The target is a predicted NifX-family Fe-Mo cluster-binding protein from unclassified Butyrivibrio.

Target sequence: MKYQVALASYSGENIDLHFGRCVKFLIAEITDNANWEYVDEIDTGLACNGGCDHENIEAVAEKISHCKYALSARIGPGAARILLSKGIKALEIENEIDQAIEKLMIYDRARSDRAVVENT

Starting antibody Fv, numbered sequentially along each chain: VH: QVQLQQSGPRLVRPSQTLSLTCAISGDSITSSRLRWSWIRQSPSRGLEWLGRTYYHNTWSNDYAVSVKSRITVNPDTSRNQFTLQLNSVTPEDTALYYCARSIRGRRRPSFRLDYWGQGTLVTVSS VL: QSALTQPASVSGSPGQSITISCTGTSSDIGGGNDVSWYQQHPDKAPKVLLYEVSKRASGVSSRFSGSKSGNTASLTISGLQAEDQADYHCSSRDRLFLYVFGGGTKLTVL

Modelled complex:
């Protein structure tokens, strides 16, 4: 089982950007909720340039629409809702990237278990 | 056993297009952690990274701001090679051109240029 | 006008230690740990020595070490040998993950 995660990081060490201020997302691929590695970097442009309008957020979401999750230090509820409409679950996590991904794997495992039970 | 072999003309007239080819052996150009770059070197500017191409689900390019309006880097998967095209050259583009492979760290978003071609000195002159 | 600043030359005697600096900004050296060092002998292509600030590439002697503090990265060569006479280039990436190089440093072993 594999899924991808967009990371809002300036440093490449921490999740340290607001979603709207990230111009290039780091993309990690997680395998079996046990291993992960970087696979890409995607130039999305700013979602918030003077203001966070719907069209800019949708453009960013479209470019990362293959990601199951987007991790940022902060994200507004409107932007998070637009991401969710594209199948992207936004999470606010302000950690070292290694630790953030480990927390995400725990979250995803629990979320997937609840989804299977609900659909049976 | 990874080798990058360069070919292409060594003399180009001003305003024309500089075109170089880098053939890859020992790797596939579609390998997921690898990126394929062109770099040039001149006495006045030292090493200058120009751009790259790479494959991850689709082909992507990144170009240095200084040449972005004139550069194209194209992959050729059937021949396992990639090309540099630099349009509208001037004598300022006279340099030793290298192709190189970069490899991304697994858990760090870092790159290193670990294999280089032999270099091609290109002179831009009338 | 290299994006990263290196001294034009340094020199040392066999057996000594020398340090080559590479100074950038908070947008490259200071923004993350994507710092590499390349050795280039005359008429040869560059060869990667260090990456991720301090990790040695395969086959590189432990005499080569790297560090950074703030916006400045450093390459240290201990136990200097005649074959260390070469050009040394630092590199990093900017906020758009575009690669940038220093201007290069010529090391002379006296």
């Amino acid at each position: 089982m594999k899924y991808q995660v967009a990371l809002a990081s300036y440093s490449g060490e921490n999740i340290d950007l607001h979603f709207g201020r990230c111009v290039k997302f780091l993309i990690a691929e997680i395998t079996d909720n046990a291993n992960w590695e970087y696979v890409d970097e995607i130039d999305t442009g700013l979602a918030c340039n003077g203001g966070c309008d719907h069209e800019n957020i949708e453009a960013v979401a479209e470019k990362i629409s293959h990601c199951k999750y987007a991790l940022s230090a902060r994200i507004g509820p409107g932007a998070a809702r637009i991401l969710l409409s594209k199948g992207i679950k936004a999470l606010e996590i302000e950690n070292e990237i290694d630790q953030a991904i480990e927390k995400l794997m725990i979250y995803d495992r629990a979320r997937s278990d609840r989804a299977v039970v609900e659909n049976t | 056993q990874v080798q990058l072999q360069q070919s292409g003309p060594r003399l180009v007239r001003p305003s024309q297009t500089l075109s170089l080819t880098c053939a890859i052996s020992g790797d596939s150009i579609t390998s997921s952690r690898l990126r394929w770059s062109w770099i040039r070197q001149s006495p006045s500017r030292g090493l200058e990274w120009l751009g790259r191409t790479y494959y991850h689900n689709t082909w992507s390019n990144d170009y240095a701001v200084s040449v972005k309006s004139r550069i194209t880097v194209n992959p050729d998967t059937s021949r396992n090679q990639f090309t540099l095209q630099l349009n509208s050259v001037t004598p300022e583009d006279t340099a030793l051109y290298y192709c190189a492979r970069s490899i991304r760290g697994r858990r760090r978003p870092s790159f290193r240029l670990d294999y280089w071609g032999q270099g091609t000195l290109v002179t831009v002159s009338s | 006008q290299s994006a990263l600043t290196q001294p034009a030359s340094v020199s040392g005697s066999p057996g000594q230690s020398i340090t080559i600096s590479c100074t950038g900004t908070s947008s490259d050296i200071g923004g993350g740990n994507d710092v590499s060092w390349y050795q280039q002998h005359p008429d040869k292509a560059p060869k990667v020595l260090l990456y991720e600030v301090s990790k040695r590439a395969s086959g590189v002697s432990s005499r080569f070490s790297g560090s950074k503090s703030g916006n400045t990265a450093s390459l240290t060569i201990s136990g200097l040998q005649a074959e260390d006479q070469a050009d040394y280039h630092c590199s990093s990436r900017d906020r758009l993950f575009l690669y940038v190089f220093g201007g290069g440093t010529k090391l002379t072993v006296l």

None of these binders has been made or tested; all structures and binding effects are predictions.

The first mutant combines heavy-chain R107->Y with light-chain F97->L. R107 lies against target W36 and hydrogen-bonds to its backbone, while F97 rests on target K24 and L26. Predicted affinity declines steeply from the starting design. No reliable pose emerges, and the two effects cannot be separated.

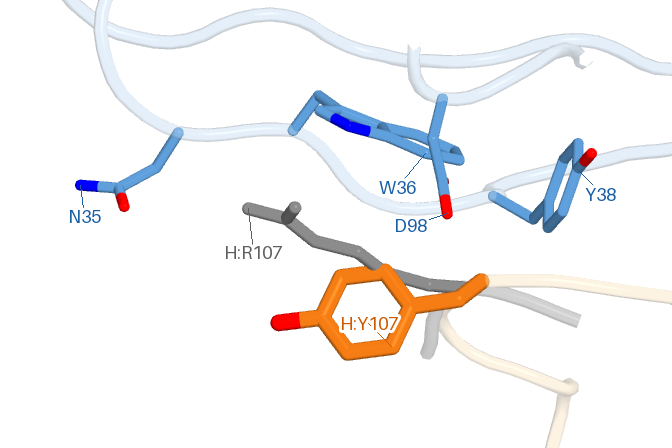
Heavy-chain R107->Y is overlaid on the earlier pose, with the old side chain gray, the new orange, and target N35, W36, Y38 and D98 blue. Throughout, dashed lines are the polar contacts of just the one model drawn; the text goes by what most predictions agree on, which may be fewer bonds.

Heavy-chain P109->V alters a CDR-H3 residue nestled against target G12, L26 and Y38. Following this change, the binder is predicted to bind more strongly and becomes the running best. Valine keeps the same partners, so its branched shape or freer backbone may fit them better.

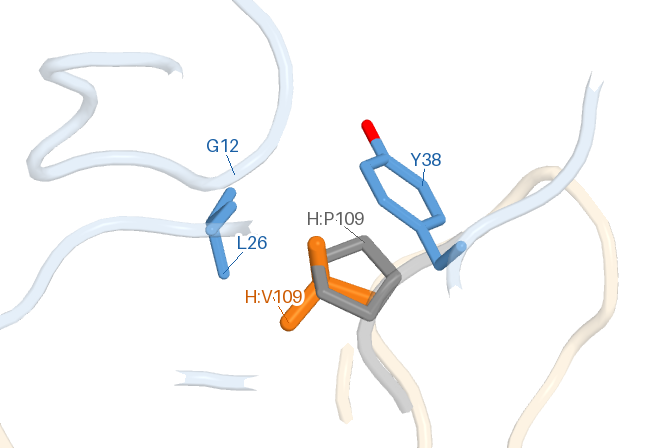
Heavy-chain P109->V is shown with target G12, L26 and Y38.

Light-chain G32->S replaces a glycine that grazes target S11. If it is made, the binder is expected to bind about equally well, so glycine stays. Closer packing against S11 may be offset by lost hydrogen bonds to target Y10 and K24.

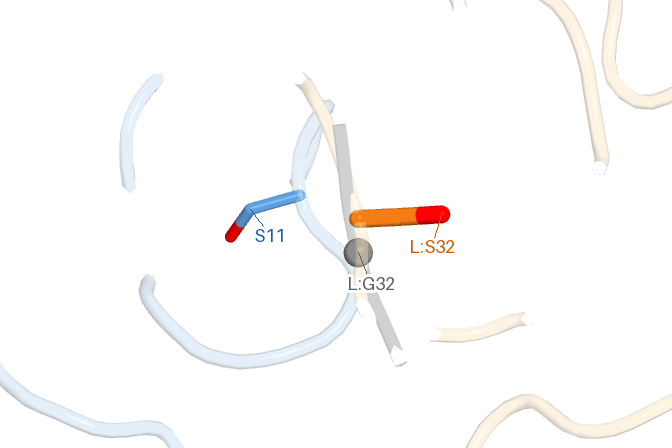
Light-chain G32->S appears beside target S11.

Heavy-chain R107->Y and R108->E replace the arginine holding target W36 and its neighbor, which brushes target E13, Y38 and D98. This mutant gives a large predicted affinity loss. Its pose is uncertain, but glutamate plausibly suits those acidic surroundings poorly.

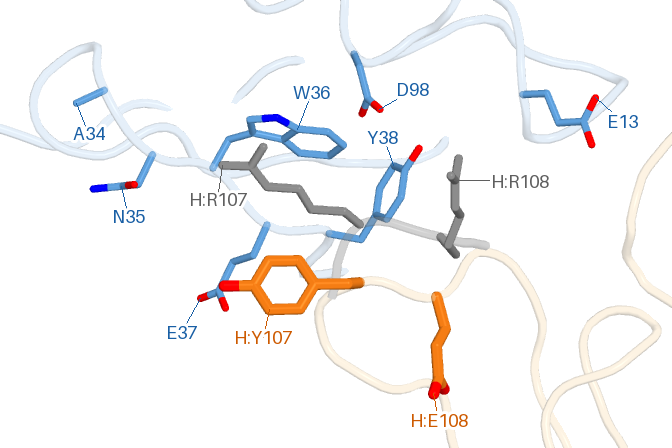
Heavy-chain R107->Y and R108->E appear with target E13, W36, Y38 and D98.

Heavy-chain R106->D accompanies light-chain S27->W. R106 salt-bridges to target E37 and pairs backbones with target Y38; S27 hydrogen-bonds to target Y10. The computed outcome against the running best is a large loss. No dependable pose is found, though aspartate could repel E37 and tryptophan could crowd Y10.

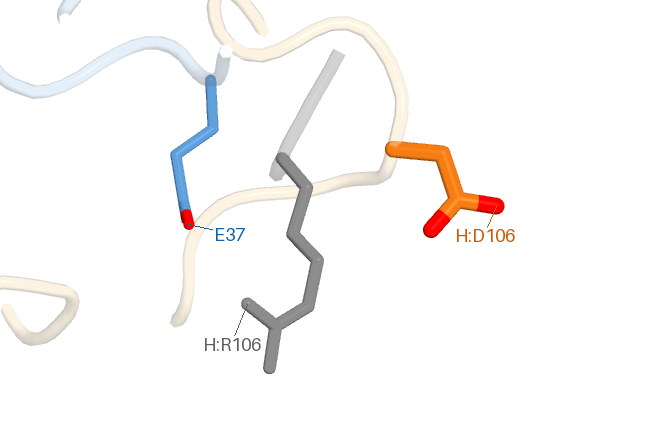
Heavy-chain R106->D is overlaid on the earlier pose near target E37.

Heavy-chain R108->K and light-chain G31->A alter two glancing contacts, the former with target E13, Y38 and D98, the latter with target Y10 and S11. Predicted affinity improves over the running best, and both changes are kept. Lysine forms a salt bridge with E13, and alanine settles against Y10. Either could explain the gain.

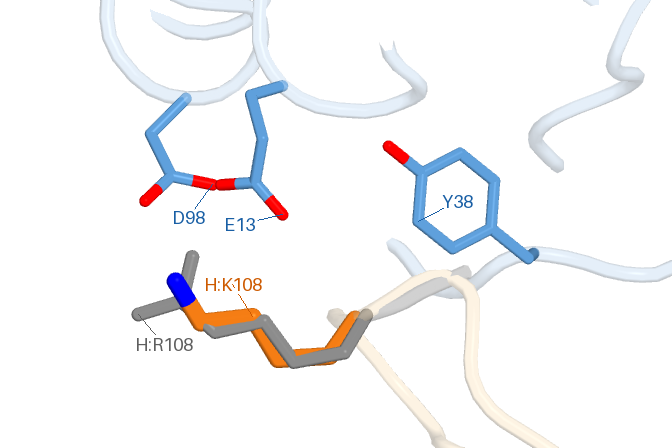
Heavy-chain R108->K is shown with target E13, Y38 and D98.

Heavy-chain R106->I comes with light-chain G32->Y, N33->K and F97->N. On the target, R106 engages E37 and Y38, G32 skims S11 and E13, N33 hydrogen-bonds to E13, and F97 covers K24 and L26. Following these changes, modelled binding is far weaker. The binder cannot be placed reliably; losing both a charge pair and an aromatic contact may be responsible.

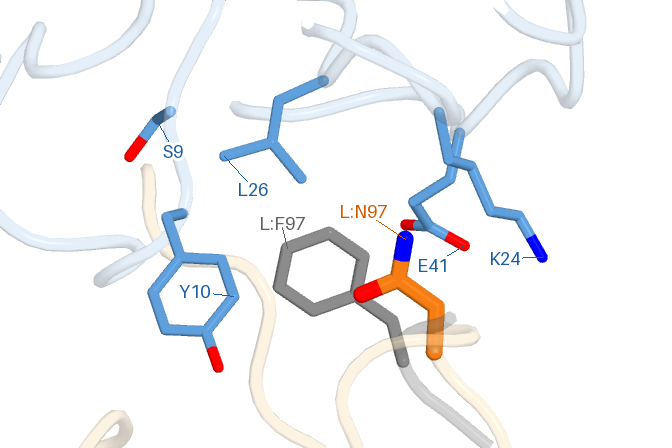
Light-chain F97->N is overlaid on the earlier pose near target Y10, K24 and L26.

Heavy-chain R107->T joins light-chain A31->H, L96->Q and F97->V. The old residues meet target W36, Y10, K24 and the K24/L26 patch, respectively. If these changes are made, the binder is expected to bind much worse. No convincing complex forms, perhaps because packing is disturbed in several places at once.

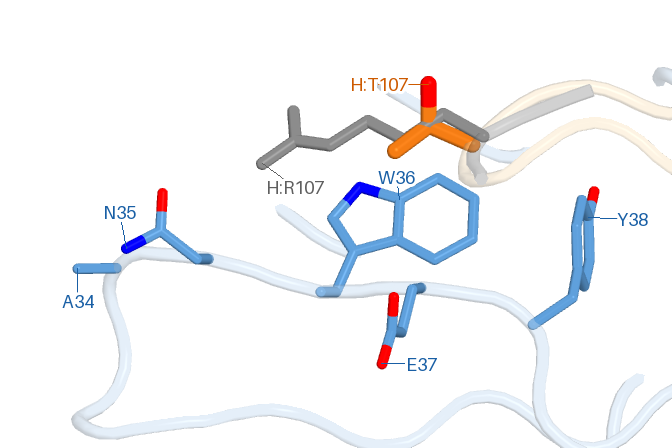
Heavy-chain R107->T appears with target A34 through Y38.

Heavy-chain R33->S and R107->Q accompany light-chain S27->T and R95->F. R33 has no lasting partner, R107 holds target W36, and S27 and R95 meet target Y10. The mutant shows a large predicted affinity loss. Its pose is unresolved, as with the earlier R107 replacements, which implicates that arginine without isolating it.

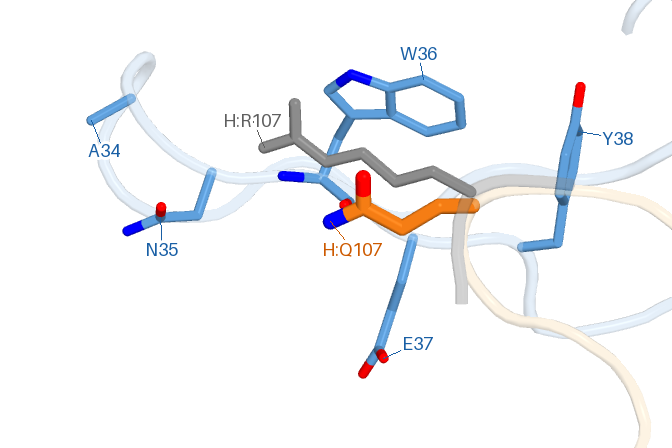
Heavy-chain R107->Q is overlaid on the earlier pose beside target A34 through Y38.

Light-chain R95->Y replaces a CDR-L3 arginine lying against target Y10. Compared with the running best, the predicted outcome is a wash, and the change is set aside. Tyrosine also rests on Y10, suggesting that this contact needs surface more than charge.

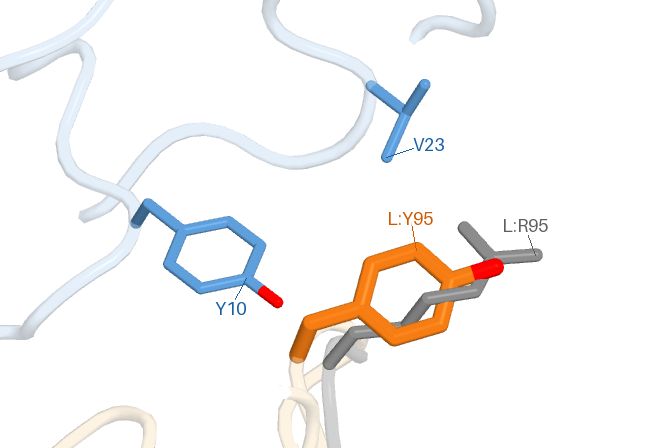
Light-chain R95->Y is shown with target Y10 and V23.

Heavy-chain F111->T joins light-chain A31->Y, R93->S and L96->F. On the target, F111 grazes E41, A31 touches Y10, R93 hydrogen-bonds to the Y10 and S11 backbone, and L96 holds K24. Predicted affinity declines sharply from the running best. Y31 meets target S11 and F96 reaches target V23, but T111 and S93 disengage. The new packing probably cannot repay the lost hydrogen bonds.

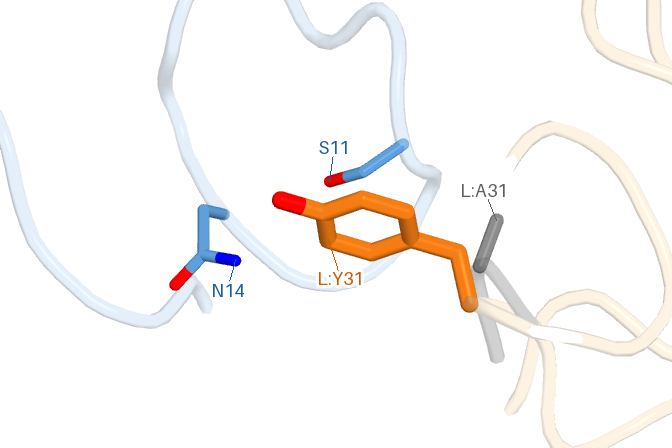
Light-chain A31->Y appears near target S11 and N14, with the old binder overlaid on the new pose.

Heavy-chain T58->K alters a CDR-H2 residue with no stable target contact. Following it, predicted binding is about as strong as before, and threonine stays. Lysine finds no partner either, which likely explains the indifference.

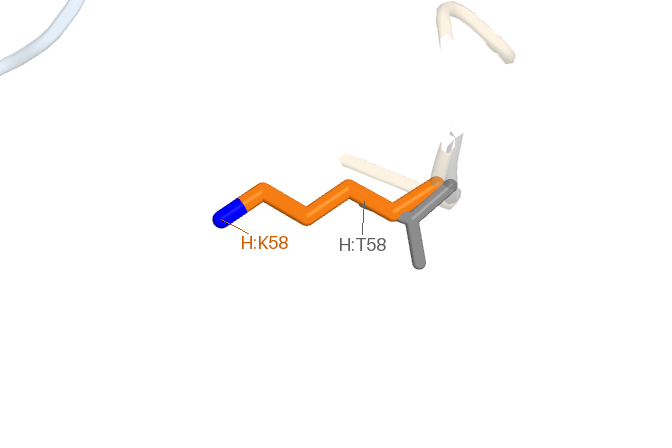
Heavy-chain T58->K is shown with no target residue near enough to draw.

Light-chain R93->Q and L96->W replace the partners of the target's Y10/S11 backbone and K24, respectively. With both made, the binder is expected to bind far worse. Tryptophan keeps K24 and adds target V23, but glutamine disengages and heavy-chain D62 loses its salt bridge to K24. Glutamine may lack arginine's reach, and the bulky ring may unsettle its neighbors.

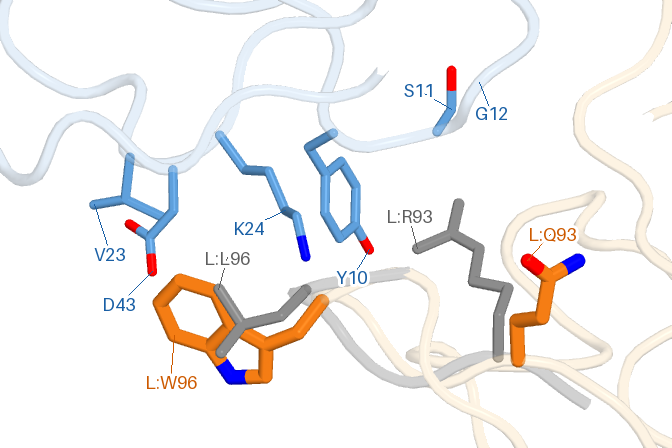
Light-chain L96->W and R93->Q appear with target Y10, S11, V23 and K24.

Heavy-chain R104->L and K108->R accompany light-chain G32->Y and N33->G. R104 lies along target Y38 and V39, K108 and N33 bond to target E13, and G32 skims target S11 and E13. This mutant gives a predicted affinity loss. Leucine preserves the packing and tyrosine engages target Y10 and S11, but both bonds to E13 vanish, a likely cause.

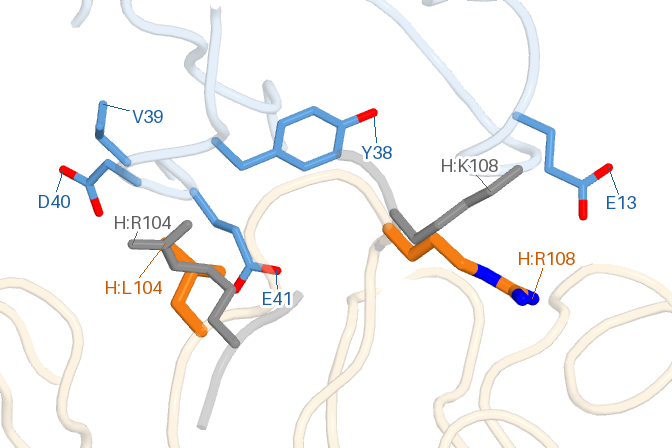
Heavy-chain R104->L and K108->R appear with target E13, Y38 and V39.

Heavy-chain S32->D and Y54->W join light-chain R95->Y and Y99->P. Y54 hydrogen-bonds to target D40 and R95 touches target Y10; the others lack steady partners. Against the running best, the computed outcome is a gain, and all four changes carry forward. W54 and Y95 preserve those contacts, while D32 and P99 remain unengaged. Heavy-chain R104 gains a salt bridge to target E41, but other contacts lapse, leaving no clear explanation.

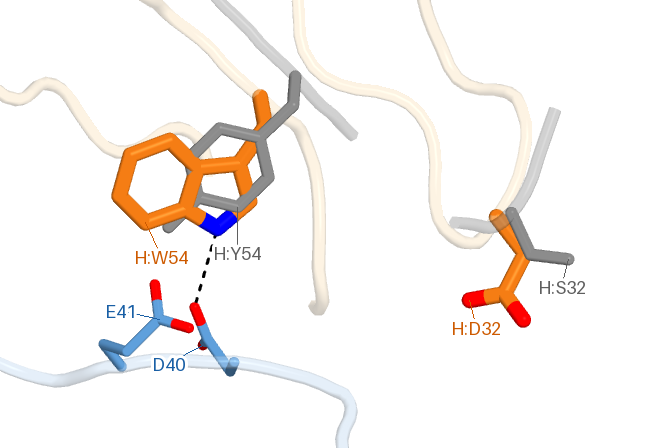
Heavy-chain Y54->W and S32->D appear with target D40 and E41.

Heavy-chain R104->K comes with light-chain R93->Q, Y95->T and L96->I. R104 spans target Y38 through E41, and the others meet target S11, Y10 and K24, respectively. Predicted affinity falls far below the running best. The binder shifts to another pose, near target D98 and I106, suggesting that too many anchors are disturbed together.

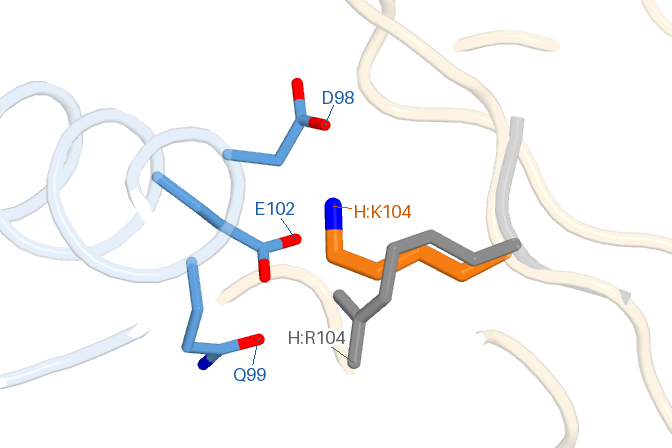
Heavy-chain R104->K appears near target D98, Q99 and E102, with the old binder overlaid on the new pose.

Heavy-chain T58->K, R104->L and F111->Y accompany light-chain L96->P. T58 and F111 lack stable contacts, R104 spans target Y38 through E41, and the L96 backbone hydrogen-bonds to target K24. Following these changes, the binder is predicted to bind more strongly, and all are kept. Leucine retains Y38 and V39 but gives up the E41 salt bridge, while Y111 hydrogen-bonds to that glutamate. K58, idle when tried alone, now salt-bridges to target D40. Proline keeps the backbone bond and fits against target V23 and K24. The benefit may be shared among them.

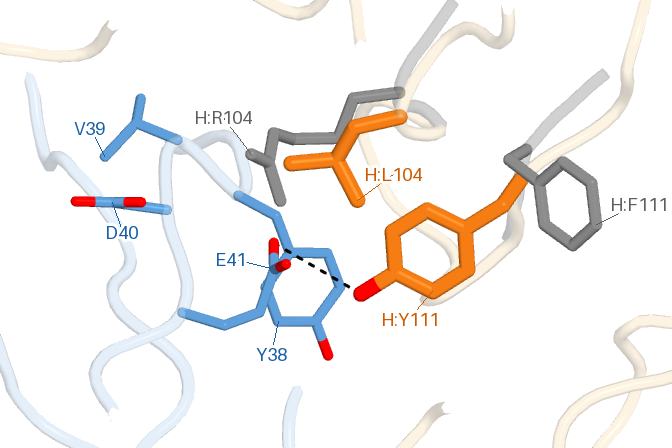
Heavy-chain R104->L and F111->Y appear with target Y38 through E41.

This mutant is the overall best, predicted to bind far better than the start. It carries heavy-chain S32->D, Y54->W, T58->K, R104->L, R108->K, P109->V and F111->Y, with light-chain G31->A, R95->Y, L96->P and Y99->P.

Final sequence: VH: QVQLQQSGPRLVRPSQTLSLTCAISGDSITSDRLRWSWIRQSPSRGLEWLGRTWYHNKWSNDYAVSVKSRITVNPDTSRNQFTLQLNSVTPEDTALYYCARSILGRRKVSYRLDYWGQGTLVTVSS VL: QSALTQPASVSGSPGQSITISCTGTSSDIGAGNDVSWYQQHPDKAPKVLLYEVSKRASGVSSRFSGSKSGNTASLTISGLQAEDQADYHCSSRDYPFLPVFGGGTKLTVL

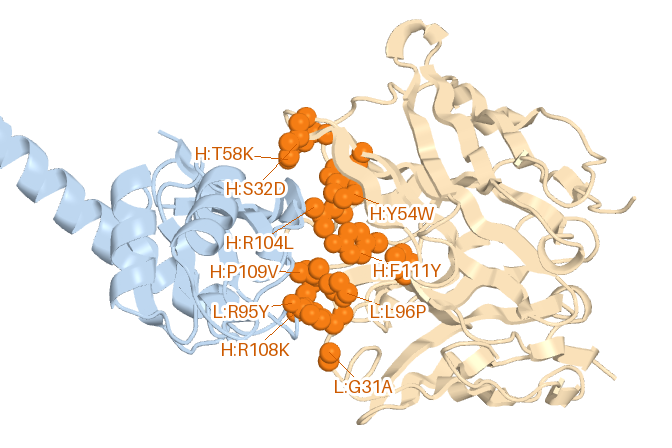
The final complex shows the target pale blue, the binder pale orange, and side chains differing from the start as orange spheres.

The predictions favor a binder that follows the target's W36 to E41 strand and answers its acidic residues with positive charges and hydrogen-bond donors. In the heavy chain, R33 and R106 meet target E37, W54 and K58 meet target D40, and R35 and Y111 meet target E41. Heavy-chain R107 holds target W36, and heavy-chain D62 complements target K24. Target E13 is served by heavy-chain K108 and light-chain N33, and the target's S11 backbone by the long light-chain R93.

Between these polar anchors, the predictions favor nonpolar packing: compact valine at heavy-chain 109, a side chain covering target Y38 and V39 at heavy-chain 104, and rings at light-chain 95 to 97 against target Y10, V23, K24 and L26. They disfavor acidic residues at heavy-chain 106 or 108, large aromatics at light-chain 96, loss of the bonds to target E13, and replacement of heavy-chain R106 or R107 or light-chain R93 or F97. Each caution rests on combined changes, so the cost of any one remains an inference.